Mutations in a minibinder against Elongin-B

The target is Elongin-B: MDVFLMVRRKNVTLFLDAKESTTVIELKKIIKGILKKNLDEILLYKDNQQIDETKTLGDVGYTSVTAKAQAPATIGLVFKQDDGTFEPLEITELSTPPDLPEVMKPQETAASHAQECN

The starting minibinder is: SSEEYRREQVRVHRQAFRAQVRLNMLIFKFNEEPSPETRRKIERAKRRIMRLLRKYRVLSKKLGTPIPQPTFVFVYSQ

Structure prediction before any mutation:
């Protein structure tokens, strides 16, 4: 069964789909490839609880009923800080849509920008 | 009718969600192996997402529903 997710950290939102049978570690591998992080540099949260990476999305409560494309479920994302500890979970409230969203740049030469999609 | 607009709103939202998922996969691919072809696909995907979200906004205004406005994928430089 398909599950539809928003992986969120501060003002960043990644839209992903997966299966109820997808493991959390598999999802982390996708996220790290998009964000250019290592697996040990990110943690995933459901609400305020760190997710057991060995479980499936369905096992932790993400189902096709609760995570629909028109009403996707949220997964919290935190990064490891320079001192080796993880930052606290913070998710910026969604903003009103801009009239014309800025285009994302591919990542080769350090010109990345936060963009809002409306 | 209001029911027809709601069905269209749901369909367009699903299409926009899937288009953003595809954009994320193209970014993943570009980060692994940059190429002009993948860059062109990324730009095309961004334009499609913009069209779908504008259509979603119009339908949402007709129905009087709130517009959830998730932020696009951000690619961080190292």
């Amino acid at each position: 069964m398909d599950v539809f997710l928003m992986v969120r950290r501060k003002n960043v939102t990644l839209f992903l789909d997966a299966k109820e049978s997808t493991t959390v570690i598999e999802l982390k591998k996708i996220i790290k490839g998009i964000l250019k992080k290592n697996l040990d540099e990110i943690l995933l949260y459901k609400d305020n609880q760190q997710i057991d990476e060995t479980k499936t999305l369905g096992d932790v409560g993400y189902t096709s009923v609760t995570a629909k494309a028109q009403a996707p479920a949220t997964i919290g994302l935190v990064f490891k800080q320079d001192d080796g500890t993880f930052e606290p979970l913070e998710i910026t409230e969604l903003s009103t849509p801009p009239d014309l969203p800025e285009v994302m740049k591919p990542q080769e030469t350090a010109a990345s920008h936060a963009q809002e999609c409306n | 009718s209001s029911e027809e607009y709601r069905r269209e709103q749901v369909r367009v939202h699903r299409q926009a969600f899937r288009a953003q998922v595809r954009l994320n996969m193209l970014i993943f691919k570009f980060n692994e192996e940059p190429s002009p072809e993948t860059r062109r696909k990324i730009e095309r995907a961004k334009r499609r997402i913009m069209r779908l979200l504008r259509k979603y906004r119009v339908l949402s205004k007709k129905l009087g529903t709130p517009i959830p406005q998730p932020t696009f994928v951000f690619v961080y430089s190292q």

All structures and binding effects described here are computed, not measured.

The first variant, Glu43→Leu + Lys46→Met + Gln78→Ile, worsens predicted binding relative to the start. Glu43 and Lys46, in the binder's second helix, have no lasting contact with the target, and Gln78, in its tail, only grazes target Lys36. The variant cannot be placed reliably on the target, and these sparse contacts do not explain why.

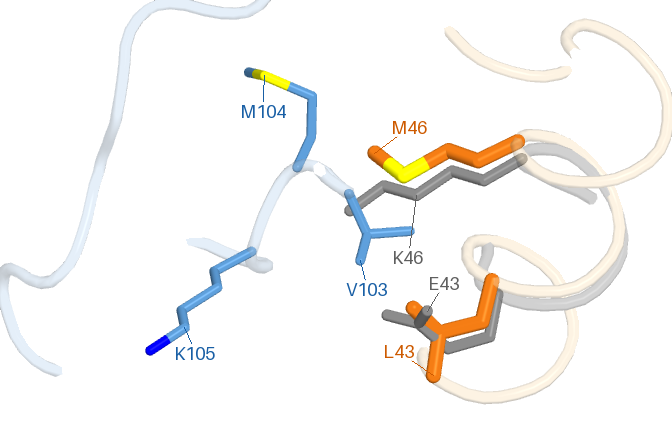
Lys46→Met + Glu43→Leu overlaid on the earlier pose, with old side chains gray, new ones orange, and target Val103, Met104 and Lys105 blue. Dashes in these pictures mark polar contacts in a single prediction; the description keeps to bonds found in a majority of the models.

For Arg14→Ala + Phe17→Val + Arg57→Tyr, computed binding is far tighter. In the binder's first helix, Ala14 keeps the arginine's contact with target Ala69 and adds Gln70. Phe17 lay against target Phe4, Leu5, Phe15, Leu16 and Pro72, whereas valine meets only Phe15 and Pro72. In the second helix, Tyr57 reaches target Leu100, where arginine had no steady partner. The binder shifts, bringing its Arg18, Asn24 and Ile67 against target Ala69, Leu14 and Pro97, respectively. Smaller side chains may let the first helix settle better, though no single mutation can be credited. This becomes the best design so far.

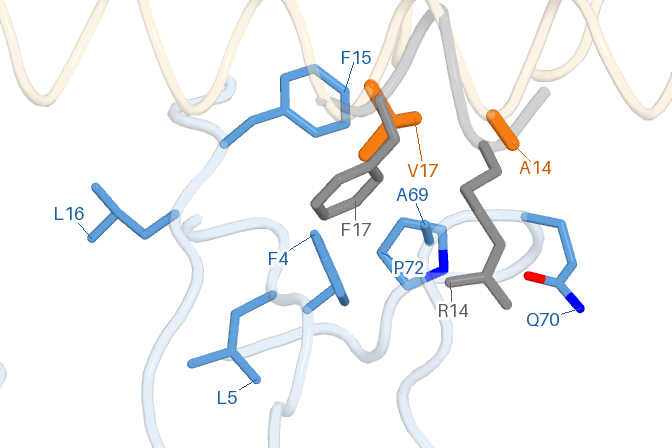
Phe17→Val + Arg14→Ala beside target Phe4, Phe15, Ala69, Gln70 and Pro72.

With Gln20→Val + Asn24→Trp + Gln78→Ile, the result is predicted to be a far looser binder than the best design so far. In the first helix, Gln20 rests against target Phe15, while Asn24 touches target Leu14 and hydrogen-bonds to the Phe15 backbone. Binder Gln78 is free. No reliable arrangement emerges for the variant, perhaps because a bulky indole cannot replace a small amide at the edge of a strand.

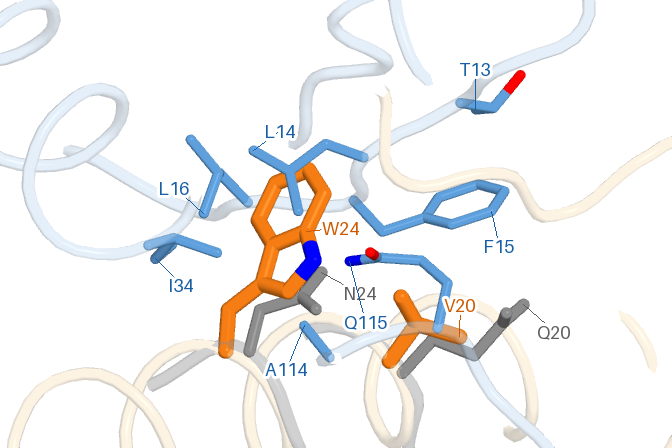
Asn24→Trp + Gln20→Val overlaid on the earlier pose, with target Leu14, Phe15, Leu16 and Ile34.

Arg18→Thr + Phe28→Arg + Gln78→Arg is modelled as strongly unfavorable. Binder Arg18 lies against target Phe4 and Ala69, and Phe28, further along the first helix, covers Ile30, Gly33 and Ile34 of a target helix. Putting a charge on that nonpolar patch is a plausible cost, as is shortening residue 18, but the new complex is too uncertain to inspect.

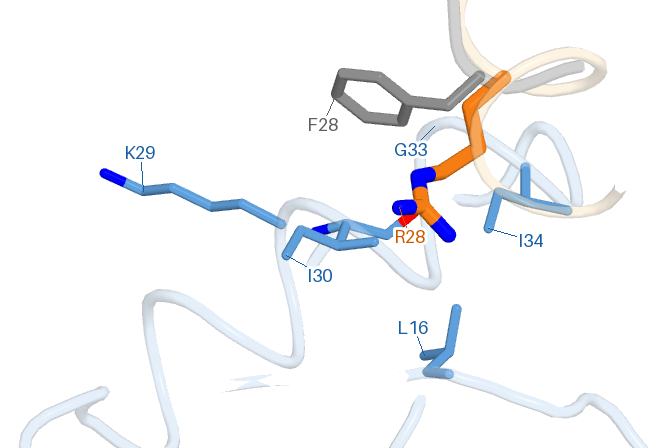
Phe28→Arg overlaid on the earlier pose, with target Ile30, Gly33 and Ile34.

With Tyr57→Leu alone, predicted binding roughly holds. The tyrosine's contact with target Leu100 gives way to a light brush with Pro97 and Pro98, and as the pose shifts, binder Phe74 leaves target Val12. The aromatic ring therefore seems dispensable, but leucine offers no gain and Tyr57 stays.

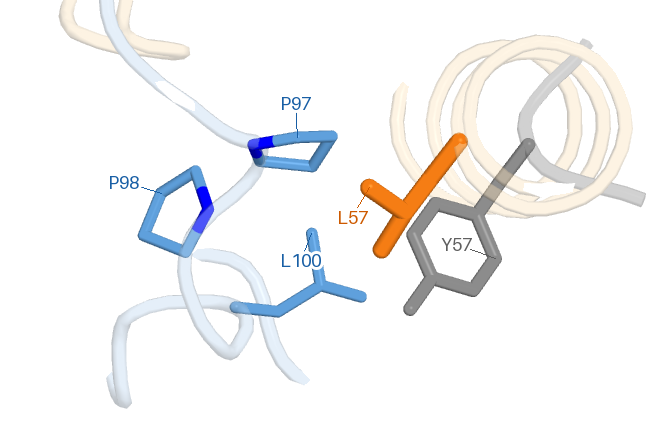
Tyr57→Leu beside target Pro97, Pro98 and Leu100.

Arg18→Trp + Val21→Met + Ile27→Leu gives much weaker computed binding. All are in the first helix, where Val21 sits on target strand residues Phe15, Leu16 and Asp17, Arg18 meets target Phe4 and Ala69, and Ile27 only skims the target. The larger residues at 18 and 21 may crowd a close fit, although there is no trustworthy model of the variant to confirm it.

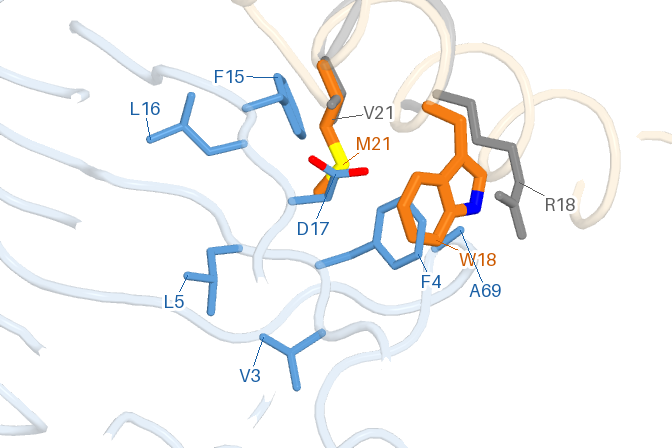
Val21→Met + Arg18→Trp overlaid on the earlier pose, with target Phe4, Phe15, Asp17 and Ala69.

The variant Val17→Ile + Leu53→Ile + Ser77→Arg is expected to bind more loosely than the best design so far. Ile17 keeps target Phe15 and Pro72 and adds Ala69, and the binder moves. In the second helix, residue 53 loses its faint touch on target Met104, while residue 77, in the third, is free before and after. Position 17 may have little room beyond valine, but the contacts do not settle the cause.

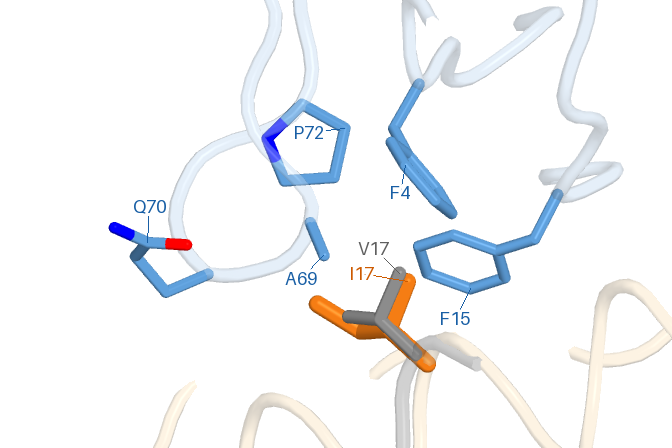
Val17→Ile beside target Phe15, Ala69 and Pro72.

Met50→Leu + Phe74→Thr + Ser77→Asp has essentially no predicted effect. Met50, in the second helix, leaned on target Val103 and Met104, and Phe74, in the third, on target Val12 and Gln115. In the shifted pose, none of the new side chains holds a contact, which suggests that the old ones contribute little at this stage. The mutations are not kept.

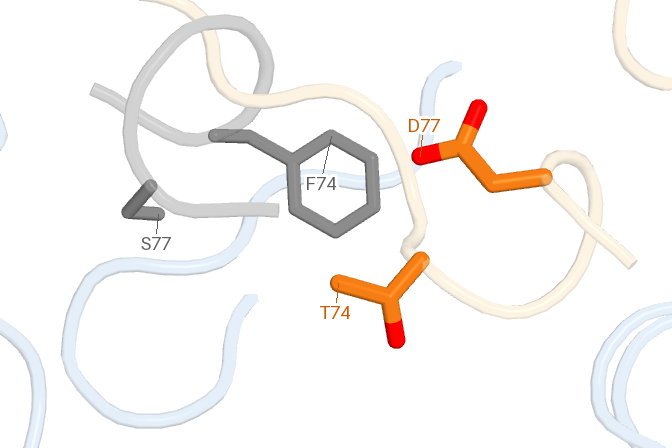
Phe74→Thr + Ser77→Asp, with the old binder overlaid on the new pose and no target residue near enough to draw.

For Ala14→Gln + Val21→Ile + Ile27→Leu, computed binding is far weaker. Ala14 fits against target Ala69 and Gln70, and Val21 against the target strand around Phe15. Both grow here, and the binder's placement becomes uncertain. Crowding is again a reasonable guess, although both variants that enlarge residue 21 also carry Ile27→Leu, which cannot be cleared of blame.

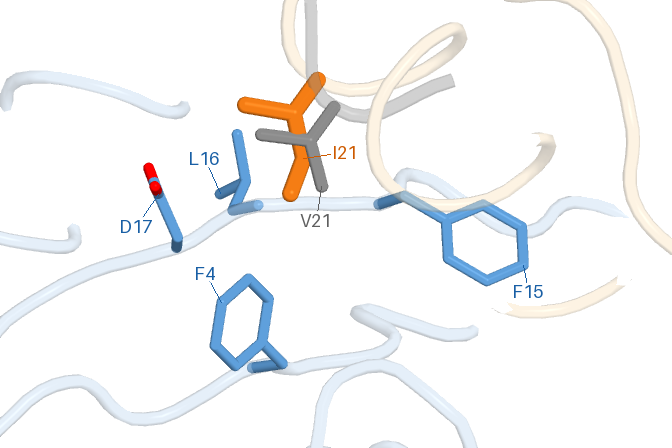
Val21→Ile beside target Phe4, Phe15, Leu16 and Asp17.

His13→Asn + Lys46→Tyr + Thr71→Ile makes a binder predicted to be looser than the best design so far. In the first helix, Asn13 preserves the histidine's hydrogen bond to the backbone of target Gln70. In the third, Ile71 meets target Phe15 as threonine did. Tyr46 lies against target Pro106, where lysine only grazed Thr109 and Ala110. The pose shifts and binder Phe74 loses target Val12, but that also happened without cost with Tyr57→Leu, so the decline is unexplained.

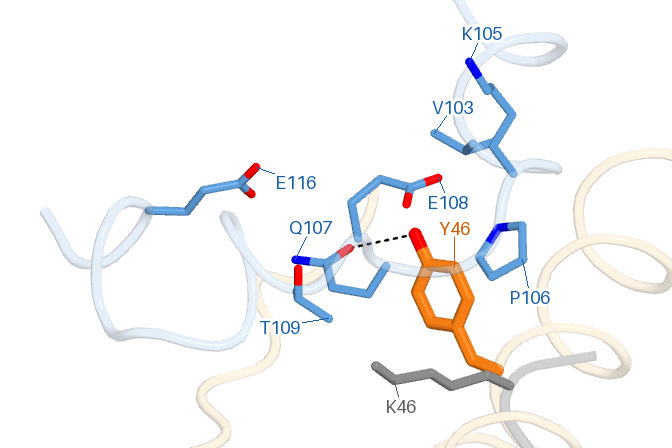
Lys46→Tyr beside target Lys105, Pro106 and Thr109.

Met25→His + Phe72→Leu + Val73→Glu is modelled as favorable. Residue 25, in the first helix, gives up a marginal contact with target Ile30. In the third helix, where neither old residue was engaged, Leu72 now meets target Pro101 and Met104, and Glu73 just reaches target Asn11. The binder shifts, and its Phe74 again leaves target Val12. The new nonpolar contact may help, though the effects cannot be separated. All three mutations are carried forward.

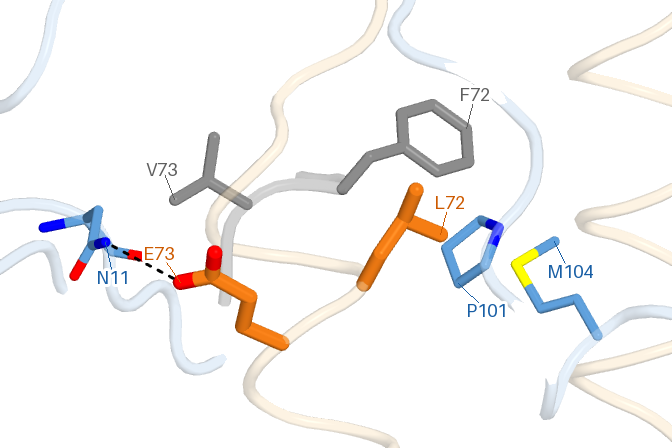
Val73→Glu + Phe72→Leu, with the old binder overlaid on the new pose, beside target Asn11, Pro101 and Met104.

With Arg18→Leu + Phe28→His + Arg54→Met, predicted binding worsens sharply. Arg54, in the second helix, donates a hydrogen bond to the backbone of target Met104, which a methionine side chain cannot do. Histidine offers a smaller, more polar ring to target Ile30, Gly33 and Ile34, and leucine may not span target Phe4 and Ala69 as Arg18 does. Any of these could matter, and the variant finds no well-defined position.

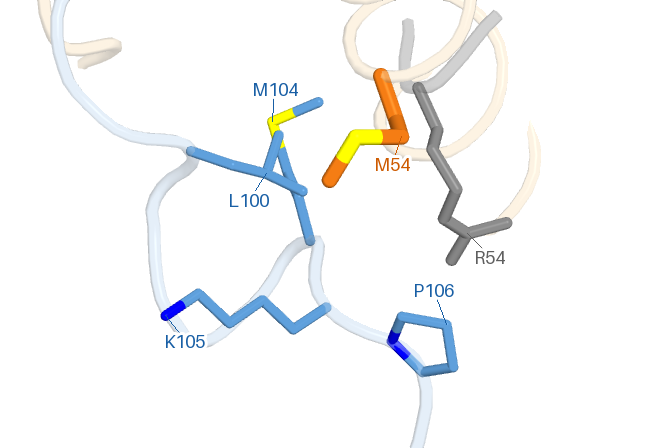
Arg54→Met overlaid on the earlier pose, with target Leu100, Met104, Lys105 and Pro106.

Thr71→Phe gives far tighter computed binding. In the best design so far, this third-helix threonine only brushes target Thr13, whereas phenylalanine lies against target Phe15. Binder Val10 and His13 also close onto target Gln70, while binder Ile27 loses target Ile34. Here the gain belongs to a single mutation. Ile71 also reached target Phe15, in a variant that fared worse, so the pairing of aromatic rings may be what counts, though that variant had other mutations. Phe71 is kept.

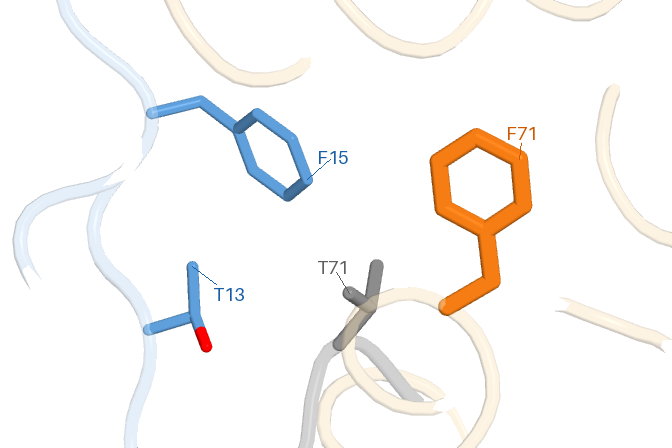
Thr71→Phe beside target Thr13 and Phe15.

The Gln69→Arg variant is expected to bind about as tightly as the best design so far. Gln69, in the third helix, hydrogen-bonds to the backbone of target Thr92 and touches Glu93 and Leu94. Arginine retains only Leu94, while binder Tyr57 picks up target Met104. The hydrogen bond seems either minor or compensated, and Gln69 stays.

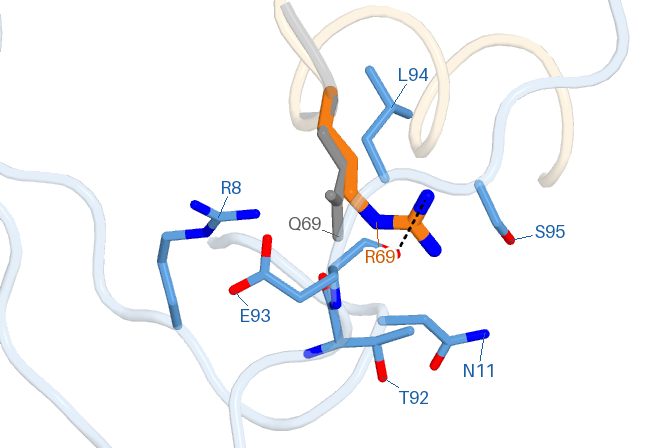
Gln69→Arg beside target Thr92, Glu93 and Leu94.

Gln20→Asn + Tyr57→Phe + Tyr76→Phe is predicted to be about neutral. Asn20 still meets target Phe15. Phe57 loses the hydrogen bond that tyrosine now makes to the backbone of target Leu100, but stays against that residue and adds Met104. In the third helix, residue 76 trades target Pro101 for Leu94 and Pro97. Neither hydroxyl appears essential, and the best design so far is unchanged.

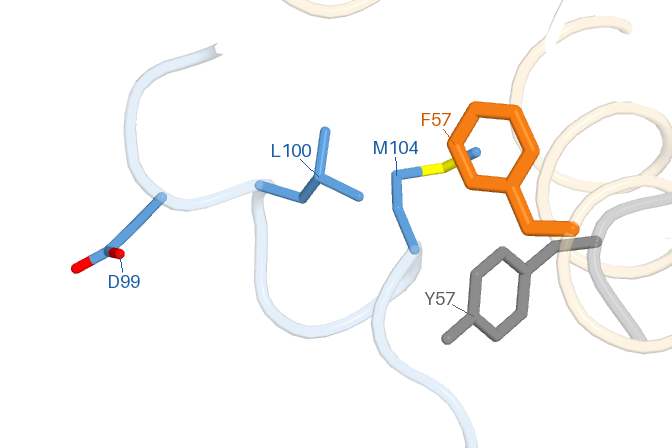
Tyr57→Phe beside target Asp99, Leu100 and Met104.

With Asn31→Leu + Leu72→Lys + Glu73→Met, modelled binding worsens greatly. Asn31, in the first helix, hydrogen-bonds to the backbone of target Gly33 and Ile34 and touches Lys36. Leu72 now rests on target Thr96 and Pro97. Glu73 now forms a salt bridge with target Arg8, hydrogen-bonds to the backbone and side chain of Thr13, and touches Asn11 and Val12. The variant cannot be placed with confidence, plausibly because it removes these polar partners and puts a charge on a largely nonpolar contact.

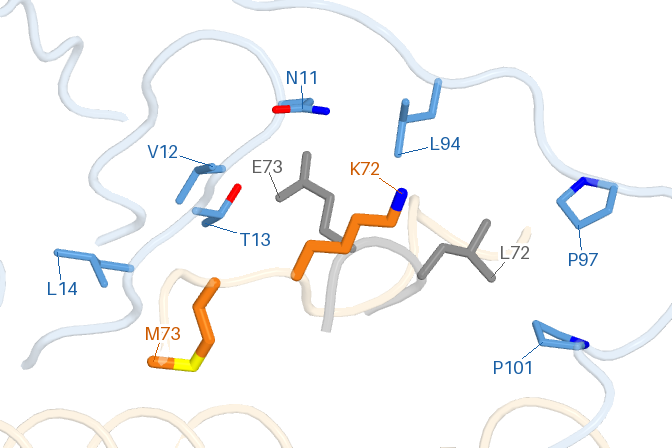
Glu73→Met + Leu72→Lys overlaid on the earlier pose, with target Asn11, Val12, Thr13 and Pro97.

The best design overall carries Arg14→Ala + Phe17→Val + Met25→His + Arg57→Tyr + Thr71→Phe + Phe72→Leu + Val73→Glu. It has a confidently modelled interface and is predicted to bind far better than the start.

Its sequence is: SSEEYRREQVRVHAQAVRAQVRLNHLIFKFNEEPSPETRRKIERAKRRIMRLLRKYYVLSKKLGTPIPQPFLEFVYSQ

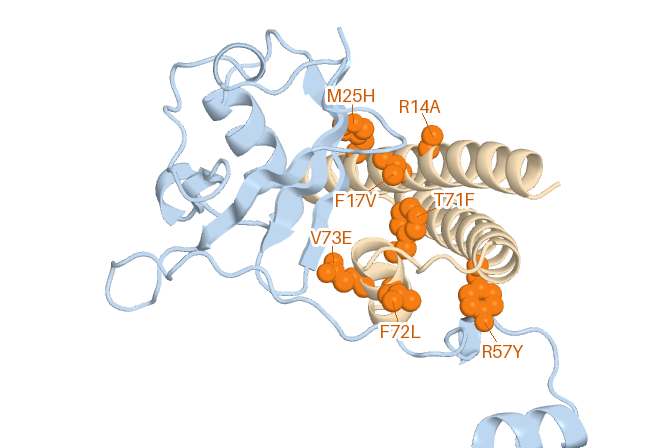
The final complex, with the target pale blue, the binder pale orange and side chains that differ from the start as orange spheres.

The predictions favor a binder that surrounds target Phe15, using Val17, Gln20 and Val21 from its first helix and Pro70 and Phe71 from its third. The aromatic ring at 71 has the clearest support, since it was tested alone. Grouped mutations point, less certainly, to compact side chains at binder positions 14, 17 and 21, arginine at 18, a nonpolar ring at 28 over target Ile30 and Ile34, and leucine at 72 against the target's proline-rich loop.

They also favor well-placed polar groups: amides at binder positions 24 and 31 for the target's backbone, and a carboxylate at 73 for target Arg8 and Thr13. Binder positions 57, 69 and 76 look more forgiving. What the predictions suggest avoiding is extra bulk on the close-fitting face of the first helix, charge at 28 or 72, and hydrophobic replacements for Asn24, Asn31 and Glu73.